# Nanobody substitutions against an EF-hand domain-containing protein from candidate division MSBL1

Target sequence: MGESEDQKRRKQEIIGKYHNKKMKEALEPLFQKFQKWKDGEVSHYELSDSIHECHKEMQRIYSIFNSSREFLMKLVEADDDMPFDRNGNRTD

Starting nanobody, numbered sequentially along the chain: QVQLQESGGGLVQAGGSLRLSCTYSGQILGIVGLGWFRQAPGKERETVATIRVLSNRIQYADAVKGRFTISRDNAKDTVYLEMNSLKPEDTAVYYCASRSVDSPGNEYTNWGQGTQVTVSS

This is the structural model for those sequences.
Amino acid sequence: MGESEDQKRRKQEIIGKYHNKKMKEALEPLFQKFQKWKDGEVSHYELSDSIHECHKEMQRIYSIFNSSREFLMKLVEADDDMPFDRNGNRTD
Amino acid sequence: QVQLQESGGGLVQAGGSLRLSCTYSGQILGIVGLGWFRQAPGKERETVATIRVLSNRIQYADAVKGRFTISRDNAKDTVYLEMNSLKPEDTAVYYCASRSVDSPGNEYTNWGQGTQVTVSS
Repeated sequence: MGESEDQKRRKQEIIGKYHNKKMKEALEPLFQKFQKWKDGEVSHYELSDSIHECHKEMQRIYSIFNSSREFLMKLVEADDDMPFDRNGNRTD
Repeated sequence: QVQLQESGGGLVQAGGSLRLSCTYSGQILGIVGLGWFRQAPGKERETVATIRVLSNRIQYADAVKGRFTISRDNAKDTVYLEMNSLKPEDTAVYYCASRSVDSPGNEYTNWGQGTQVTVSS
């Protein structure tokens, strides 16, 4: 049973949403650290460490999203916060 | 394959604390679950704490709630188990394990060698 063009398009849209979600989650800890640094609660050394950690996480996200559409949809299905199965059908 | 290696076990007095560490390597991009499990002599292996990697949801066995904390450090590819208020009944071999997105039936298929935790009264 082959994959239709509409199914491919829907999966790509879901993958796009998932990519945005993972990027938001990666950036949030650094955003909070910047606020603390601006308020004088953490040093620039601690902020520099947080930038490095965020960069590593973004590199991991890049590697994940170079995977096949099939693998990515399996990850989407496994993520509790995503209301889609591996075929792109809603589960909520 | 995913390789897992535990450390941090040992002998501790009741009421004491230990922190276990587990580093994971290999094909880690497909990891969707990480957890700590334990097996006391003559007993079946039991779940202690798990984390769903993609959503960061955590579950604990009732026997350890409020005393143990699971956490991750993504930069170090490491999962931890902080064990406080230890009791003799916590004595067991502790295992770190991972579940892959391709694992059948939510099964944990990759396991470490285990680290002994002994709690004396």

All structures and binding effects described here are computed predictions, not measurements.

## 1. L29P/L54Y

The mutant L29P/L54Y ranks far worse than the starting design. In that design, the binder's L29 in CDR1 rests against target S63 and I64. Its L54 in CDR2 lies against target L75, A78 and D79, with a backbone hydrogen bond to K22. The mutant cannot be placed reliably on the target. Proline may distort CDR1, or tyrosine may be too bulky for the leucine's site, but the pair does not separate these possibilities.

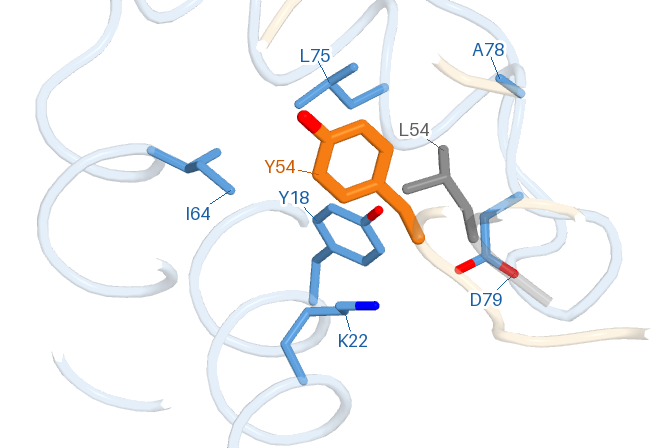
L54Y near target K22, L75, A78 and D79, with the old side chain in gray, the new one in orange and target residues in blue. Throughout, dashed lines are the polar contacts of just the one model drawn; the description keeps to bonds found in a majority of the models.

## 2. R52N

R52N, in CDR2, is superior to the starting design by the score and becomes the current lead. The arginine's salt bridge to target D80 gives way to a hydrogen bond from asparagine to the backbone of target A78, while contact with D80 remains. A short amide may suit this spot better than a long, flexible cation. The gain comes even though binder L29 leaves target S63 and I64, and framework N74 loses its backbone hydrogen bond to target R60.

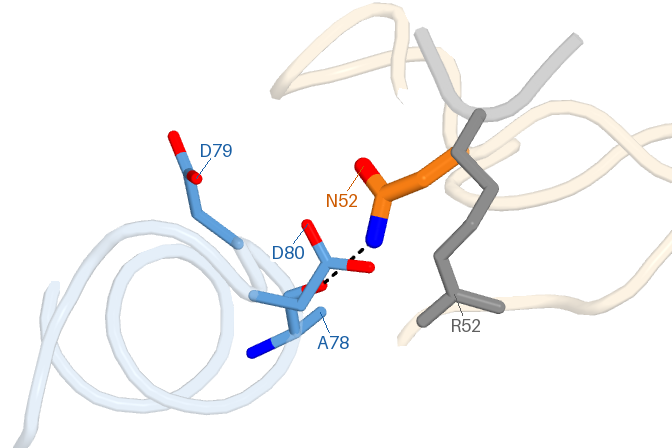
R52N beside target A78, D79 and D80.

## 3. L54K/S55Y

The predicted effect of L54K/S55Y is strongly negative. In the current lead, binder S55 hydrogen-bonds to target D80 and touches D81, next to the largely nonpolar contacts of binder L54. The mutant puts a charge in place of the leucine and a large ring in place of the serine. Either could disrupt CDR2's fit, and no dependable complex is predicted.

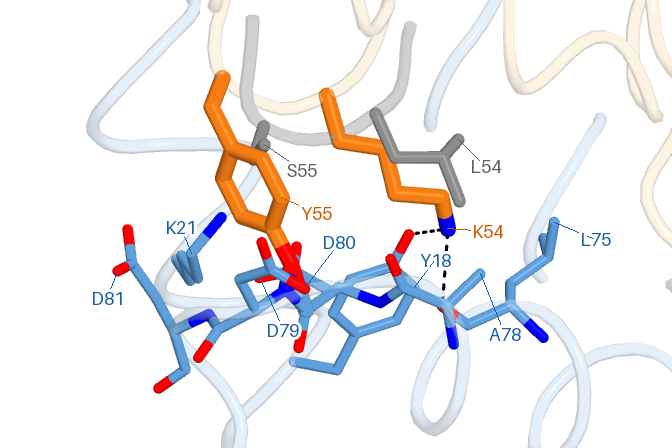
L54K/S55Y with target L75, A78, D79, D80 and D81.

## 4. N52A/L54D

N52A/L54D is far inferior to the current lead by the score. Alanine has no side-chain donor to replace the hydrogen bond from binder N52 to the backbone of target A78. Aspartate at 54 would bring a negative charge near target D79 and offer little nonpolar surface to L75. Both are plausible costs, although the mutant's position is too uncertain to confirm either.

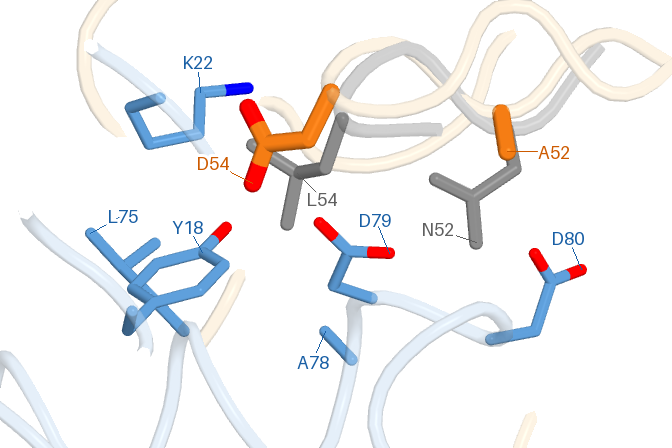
N52A/L54D laid onto the earlier design's pose, near target L75, A78, D79 and D80.

## 5. L54H/D102E

L54H/D102E ranks much worse, and its binding mode is unresolved. Histidine replaces the aliphatic side chain against target L75 and A78 with a polar ring. In CDR3, glutamate keeps the charge that lets binder D102 form a salt bridge with target K74, but extends it by one carbon. The histidine is the more drastic chemical change, yet the loss cannot be assigned to it alone.

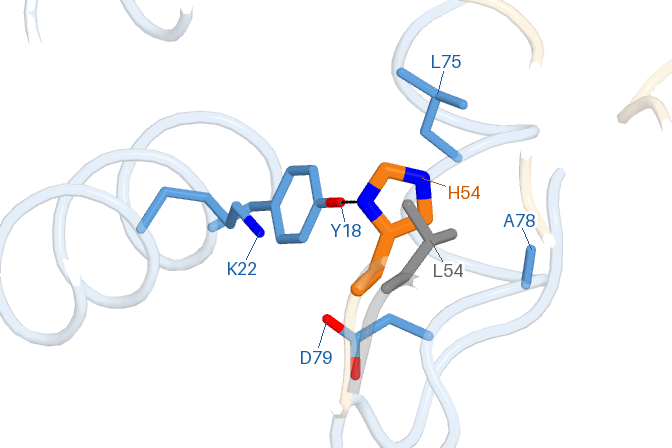
L54H among target Y18, K22, L75, A78 and D79.

## 6. V32L

On its own, V32L has a large negative predicted effect. Binder V32 in CDR1 sits against target A78, and with leucine there the model finds no convincing placement. Both side chains are hydrophobic, so shape is the likelier issue: the site may lack room for an extra carbon, or the loop may depend on valine's branching close to the backbone.

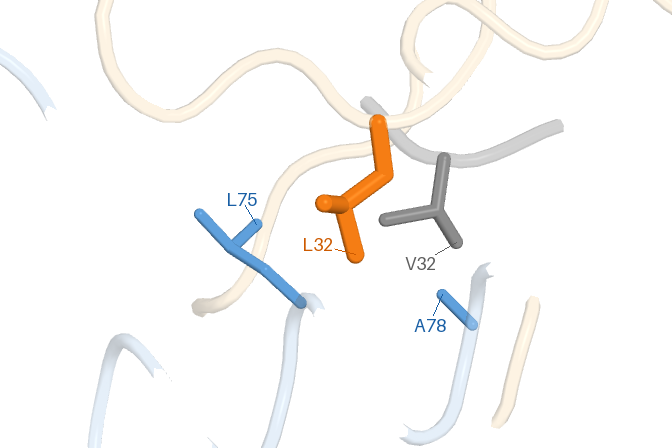
V32L next to target L75 and A78.

## 7. V53T/T109D

The mutant V53T/T109D ranks better and becomes the current lead, keeping R52N. Neither position 53 in CDR2 nor 109 in CDR3 touches the target consistently, before or after. Elsewhere, binder L29 regains target I64, binder N74 recovers its backbone hydrogen bond to target R60, and binder V101 gains contact with target F71. These more polar residues may act indirectly on loop shape, but their own contacts do not explain the gain, and neither can be credited separately.

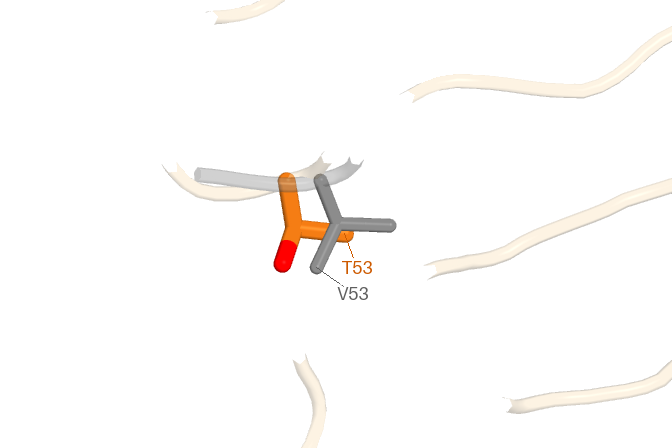
V53T, with no target residue close enough to be drawn.

## 8. S55T

By the score, S55T is far inferior to the current lead. Serine hydrogen-bonds to target D80 and lies against D81, whereas threonine only grazes target D79, D80 and D81. Its neighbors suffer too: binder N52 loses its hydrogen bond to the target A78 backbone, and binder R57 loses its packing against D80. Since the hydroxyl is retained, the added methyl group probably keeps CDR2 from settling against this acidic loop.

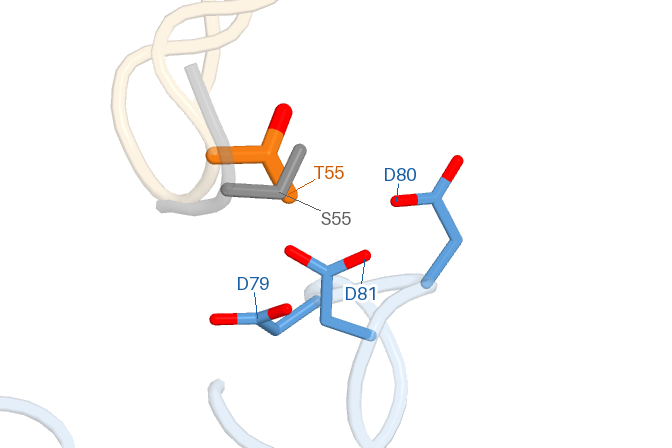
S55T facing target D79, D80 and D81.

## 9. N52V/S55R

For N52V/S55R, the predicted effect is heavily negative, and no trustworthy pose emerges. Valine cannot make the side-chain hydrogen bond that binder N52 gives to the target A78 backbone. Arginine complements the charge of target D80 and D81, but is much larger than the serine it replaces. Crowding at 55 would agree with S55T, though the change at 52 may also contribute.

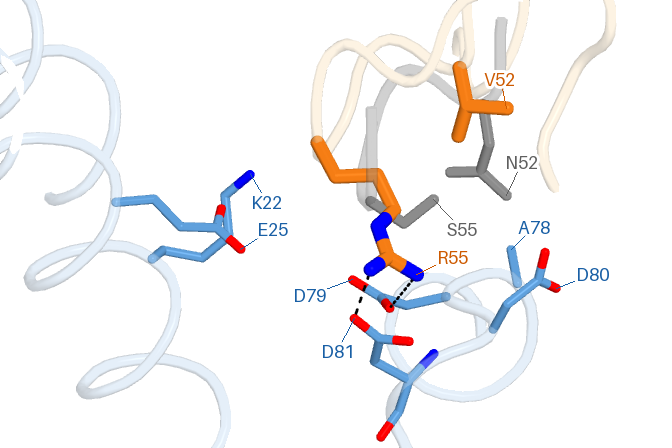
N52V/S55R near target A78, D79, D80 and D81.

## 10. V32W

V32W ranks far below the current lead. It replaces the small valine against target A78 with a bulky indole, and the nanobody no longer has a well-defined position on the target. Together with V32L, this suggests that binder position 32 has little room for additional hydrophobic bulk.

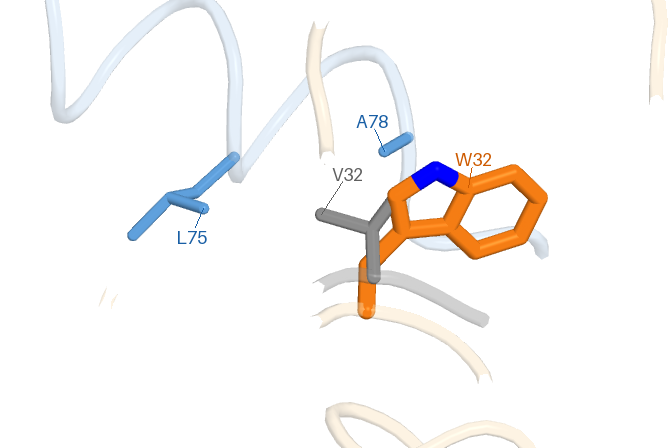
V32W beside target L75 and A78.

## 11. S100D

The predicted effect of S100D is roughly neutral, so the current lead keeps its serine. Neither residue at this CDR3 position makes a lasting contact with the target, which may be why the added charge is tolerated. Binder L29 loses its contact with target I64 at no evident cost, hinting that this contact is dispensable.

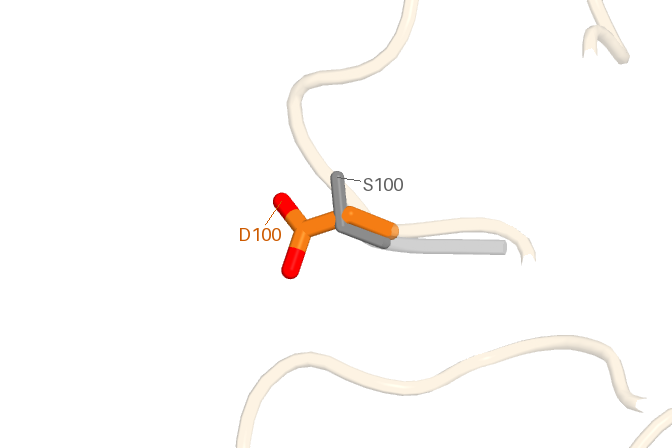
S100D, with no target residue near enough to be shown.

## 12. G30D/L54F

G30D/L54F is inferior by a wide margin in the score, with no credible complex predicted. Binder G30 in CDR1 only brushes target F71, and aspartate would add charge near that ring while restricting the backbone. Phenylalanine keeps position 54 hydrophobic, but its flat ring may not fit where leucine meets target L75, A78 and D79. Either substitution could account for the drop.

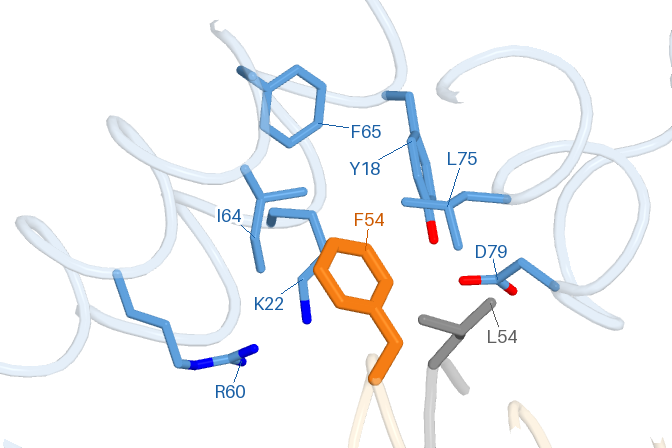
L54F with target Y18, K22, I64, L75 and D79.

## 13. V32Y/V101E

The mutant V32Y/V101E ranks much worse and cannot be positioned with confidence. Tyrosine enlarges the binder residue against target A78, as the earlier substitutions at 32 did. Binder V101 in CDR3 nestles against target F71, K74 and L75. Glutamate there might pair with the lysine, but it would also press a charge against nonpolar side chains. Because larger residues at 32 rank far worse on their own, this mutant says little about 101.

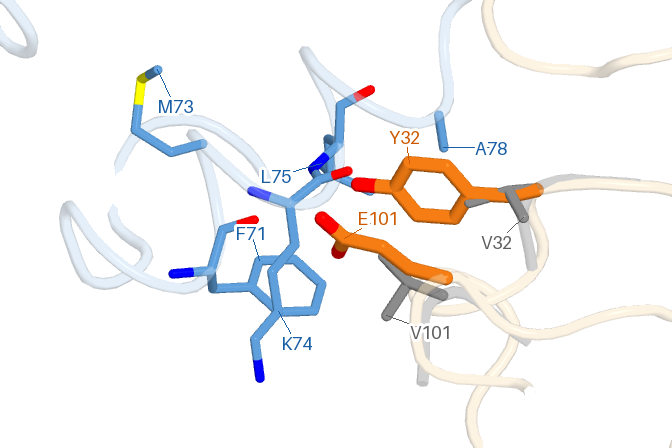
V32Y/V101E laid onto the earlier design's pose, near target F71, K74, L75 and A78.

## 14. R57Y/D102G

R57Y/D102G has a strongly negative predicted effect. In the current lead, binder R57 in CDR2 forms salt bridges with target D80 and D81, and binder D102 pairs with target K74. The substitutions remove both binder charges, and the predicted binding mode becomes unreliable. Charge pairing therefore seems to matter, although the share of each position is unknown.

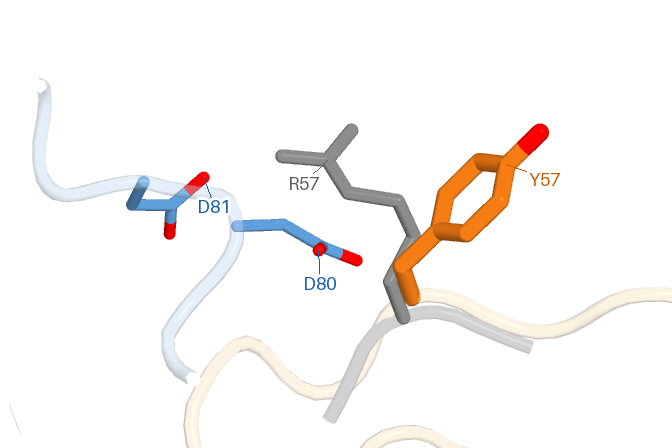
R57Y opposite target D80 and D81.

## 15. L54V

Alone, L54V is far inferior by the score. Valine preserves the backbone hydrogen bond to target K22 and the contacts with A78 and D79, but no longer reaches L75. Binder S55 also loses contact with target D81. With position 54 isolated, the inference is that being hydrophobic is not enough: leucine's length and shape appear to be needed to meet target L75.

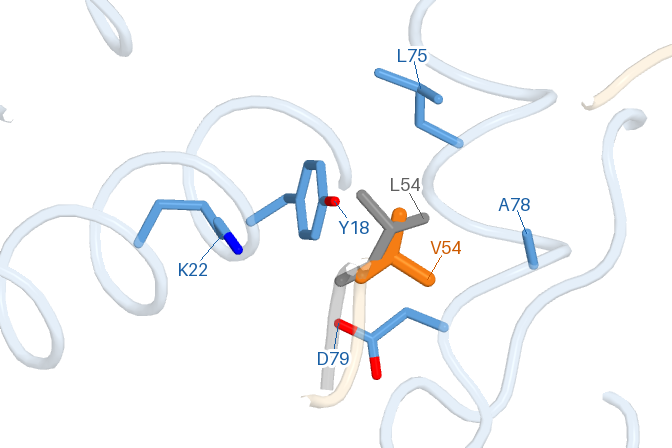
L54V among target K22, L75, A78 and D79.

## 16. V101P

V101P ranks about level with the current lead and is not carried forward. Proline keeps valine's contacts with target F71, K74 and L75 and adds a backbone hydrogen bond to target R86, while binder N74 loses its hydrogen bond to target R60. These changes may offset one another. Either compact, nonpolar side chain seems able to cover this patch.

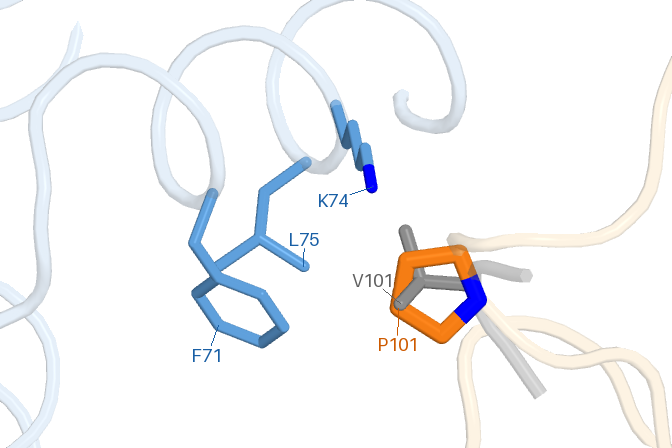
V101P against target F71, K74 and L75.

## 17. I28T/I31L

The predicted effect of I28T/I31L is positive, and this mutant becomes the current lead, retaining R52N/V53T/T109D. Neither CDR1 position has a persistent target contact in either design. Between them, binder L29 gains contact with target F71, while binder N74 loses its backbone hydrogen bond to target R60. The substitutions may reshape CDR1 so that L29 meets the aromatic ring, but their separate roles are unknown.

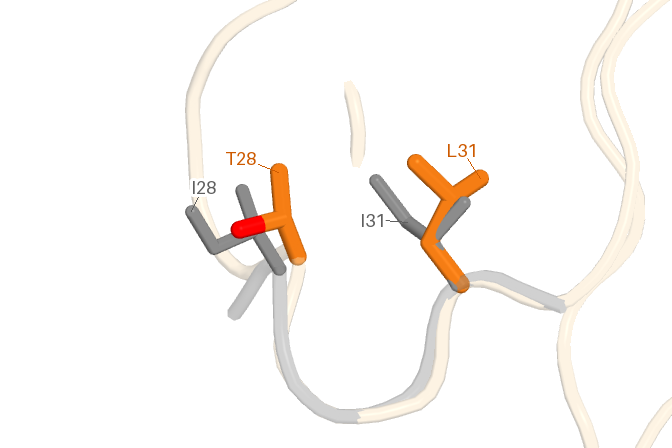
I28T/I31L, with no target residue within drawing range.

## 18. L54V

Repeated on the current lead, L54V again ranks far worse. As before, valine keeps target K22, A78 and D79 but falls short of L75. Binder S55 shifts from target D81 to D79, and binder N52 loses contact with target D80. The same loss in a different CDR1 background strengthens the inference that leucine both reaches L75 and helps seat the rest of CDR2.

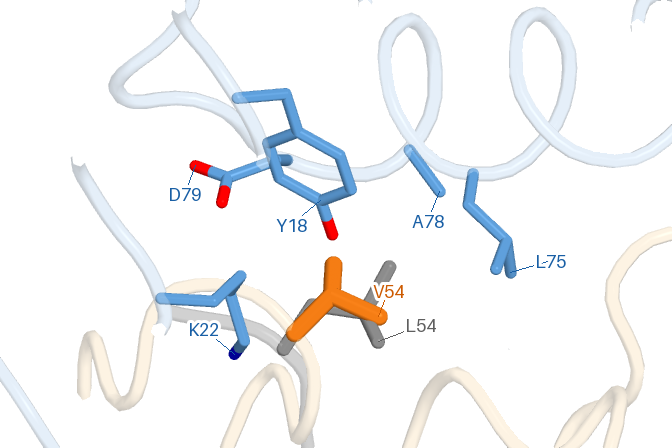
L54V with target Y18, K22, L75, A78 and D79.

## 19. L54R/S55R

L54R/S55R is greatly inferior to the current lead by the score, and its placement on the target is uncertain. The arginines would seem to complement target D79, D80 and D81. However, they replace the leucine that meets target L75 and the small serine that hydrogen-bonds to D80. As with the other substitutions at these positions, a loss of close fit is a plausible cause, and added positive charge does not compensate.

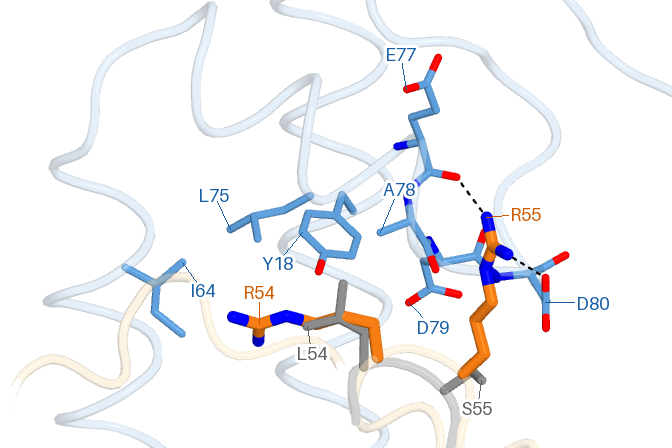
L54R/S55R near target L75, A78, D79 and D80.

## What this target wants from a binder

The best design overall carries I28T/I31L/R52N/V53T/T109D. It ranks far better than the starting design, and its interface is predicted with confidence.

Its sequence is: QVQLQESGGGLVQAGGSLRLSCTYSGQTLGLVGLGWFRQAPGKERETVATINTLSNRIQYADAVKGRFTISRDNAKDTVYLEMNSLKPEDTAVYYCASRSVDSPGNEYDNWGQGTQVTVSS

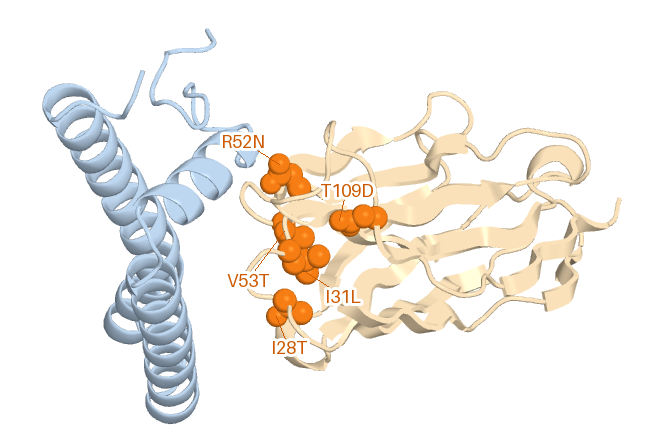
The whole final complex, with the target in pale blue, the binder in pale orange and side chains that differ from the start as orange spheres.

The predictions favor a closely fitting CDR2 where the target's helix at L75 and A78 runs into the acidic loop D79–D81. Leucine is preferred at binder position 54, contacting target L75, A78 and D79 while its backbone bonds to K22. Asparagine is preferred to arginine at 52, where it bonds to the target A78 backbone. Position 55 favors a small serine that bonds to target D80.

On the target's helical surface, the predictions favor compact nonpolar residues: valine at binder position 32 against A78, and valine or proline at 101 against F71, K74 and L75. Binder L29 adds contact with target F71. Binder R57, paired with target D80 and D81, and binder D102, paired with target K74, appear worth keeping, though neither is tested alone.

The predictions argue against enlarging binder positions 32 or 55 and against shortening L54. Aromatic or charged residues at 54 also fare poorly, although each appears only alongside another substitution. Extra positive charge near the acidic loop shows no benefit when it replaces a residue that already fits. Paired substitutions away from direct contact, at binder positions 28/31 and 53/109, are favored, possibly because they adjust how the loops present the contacting side chains.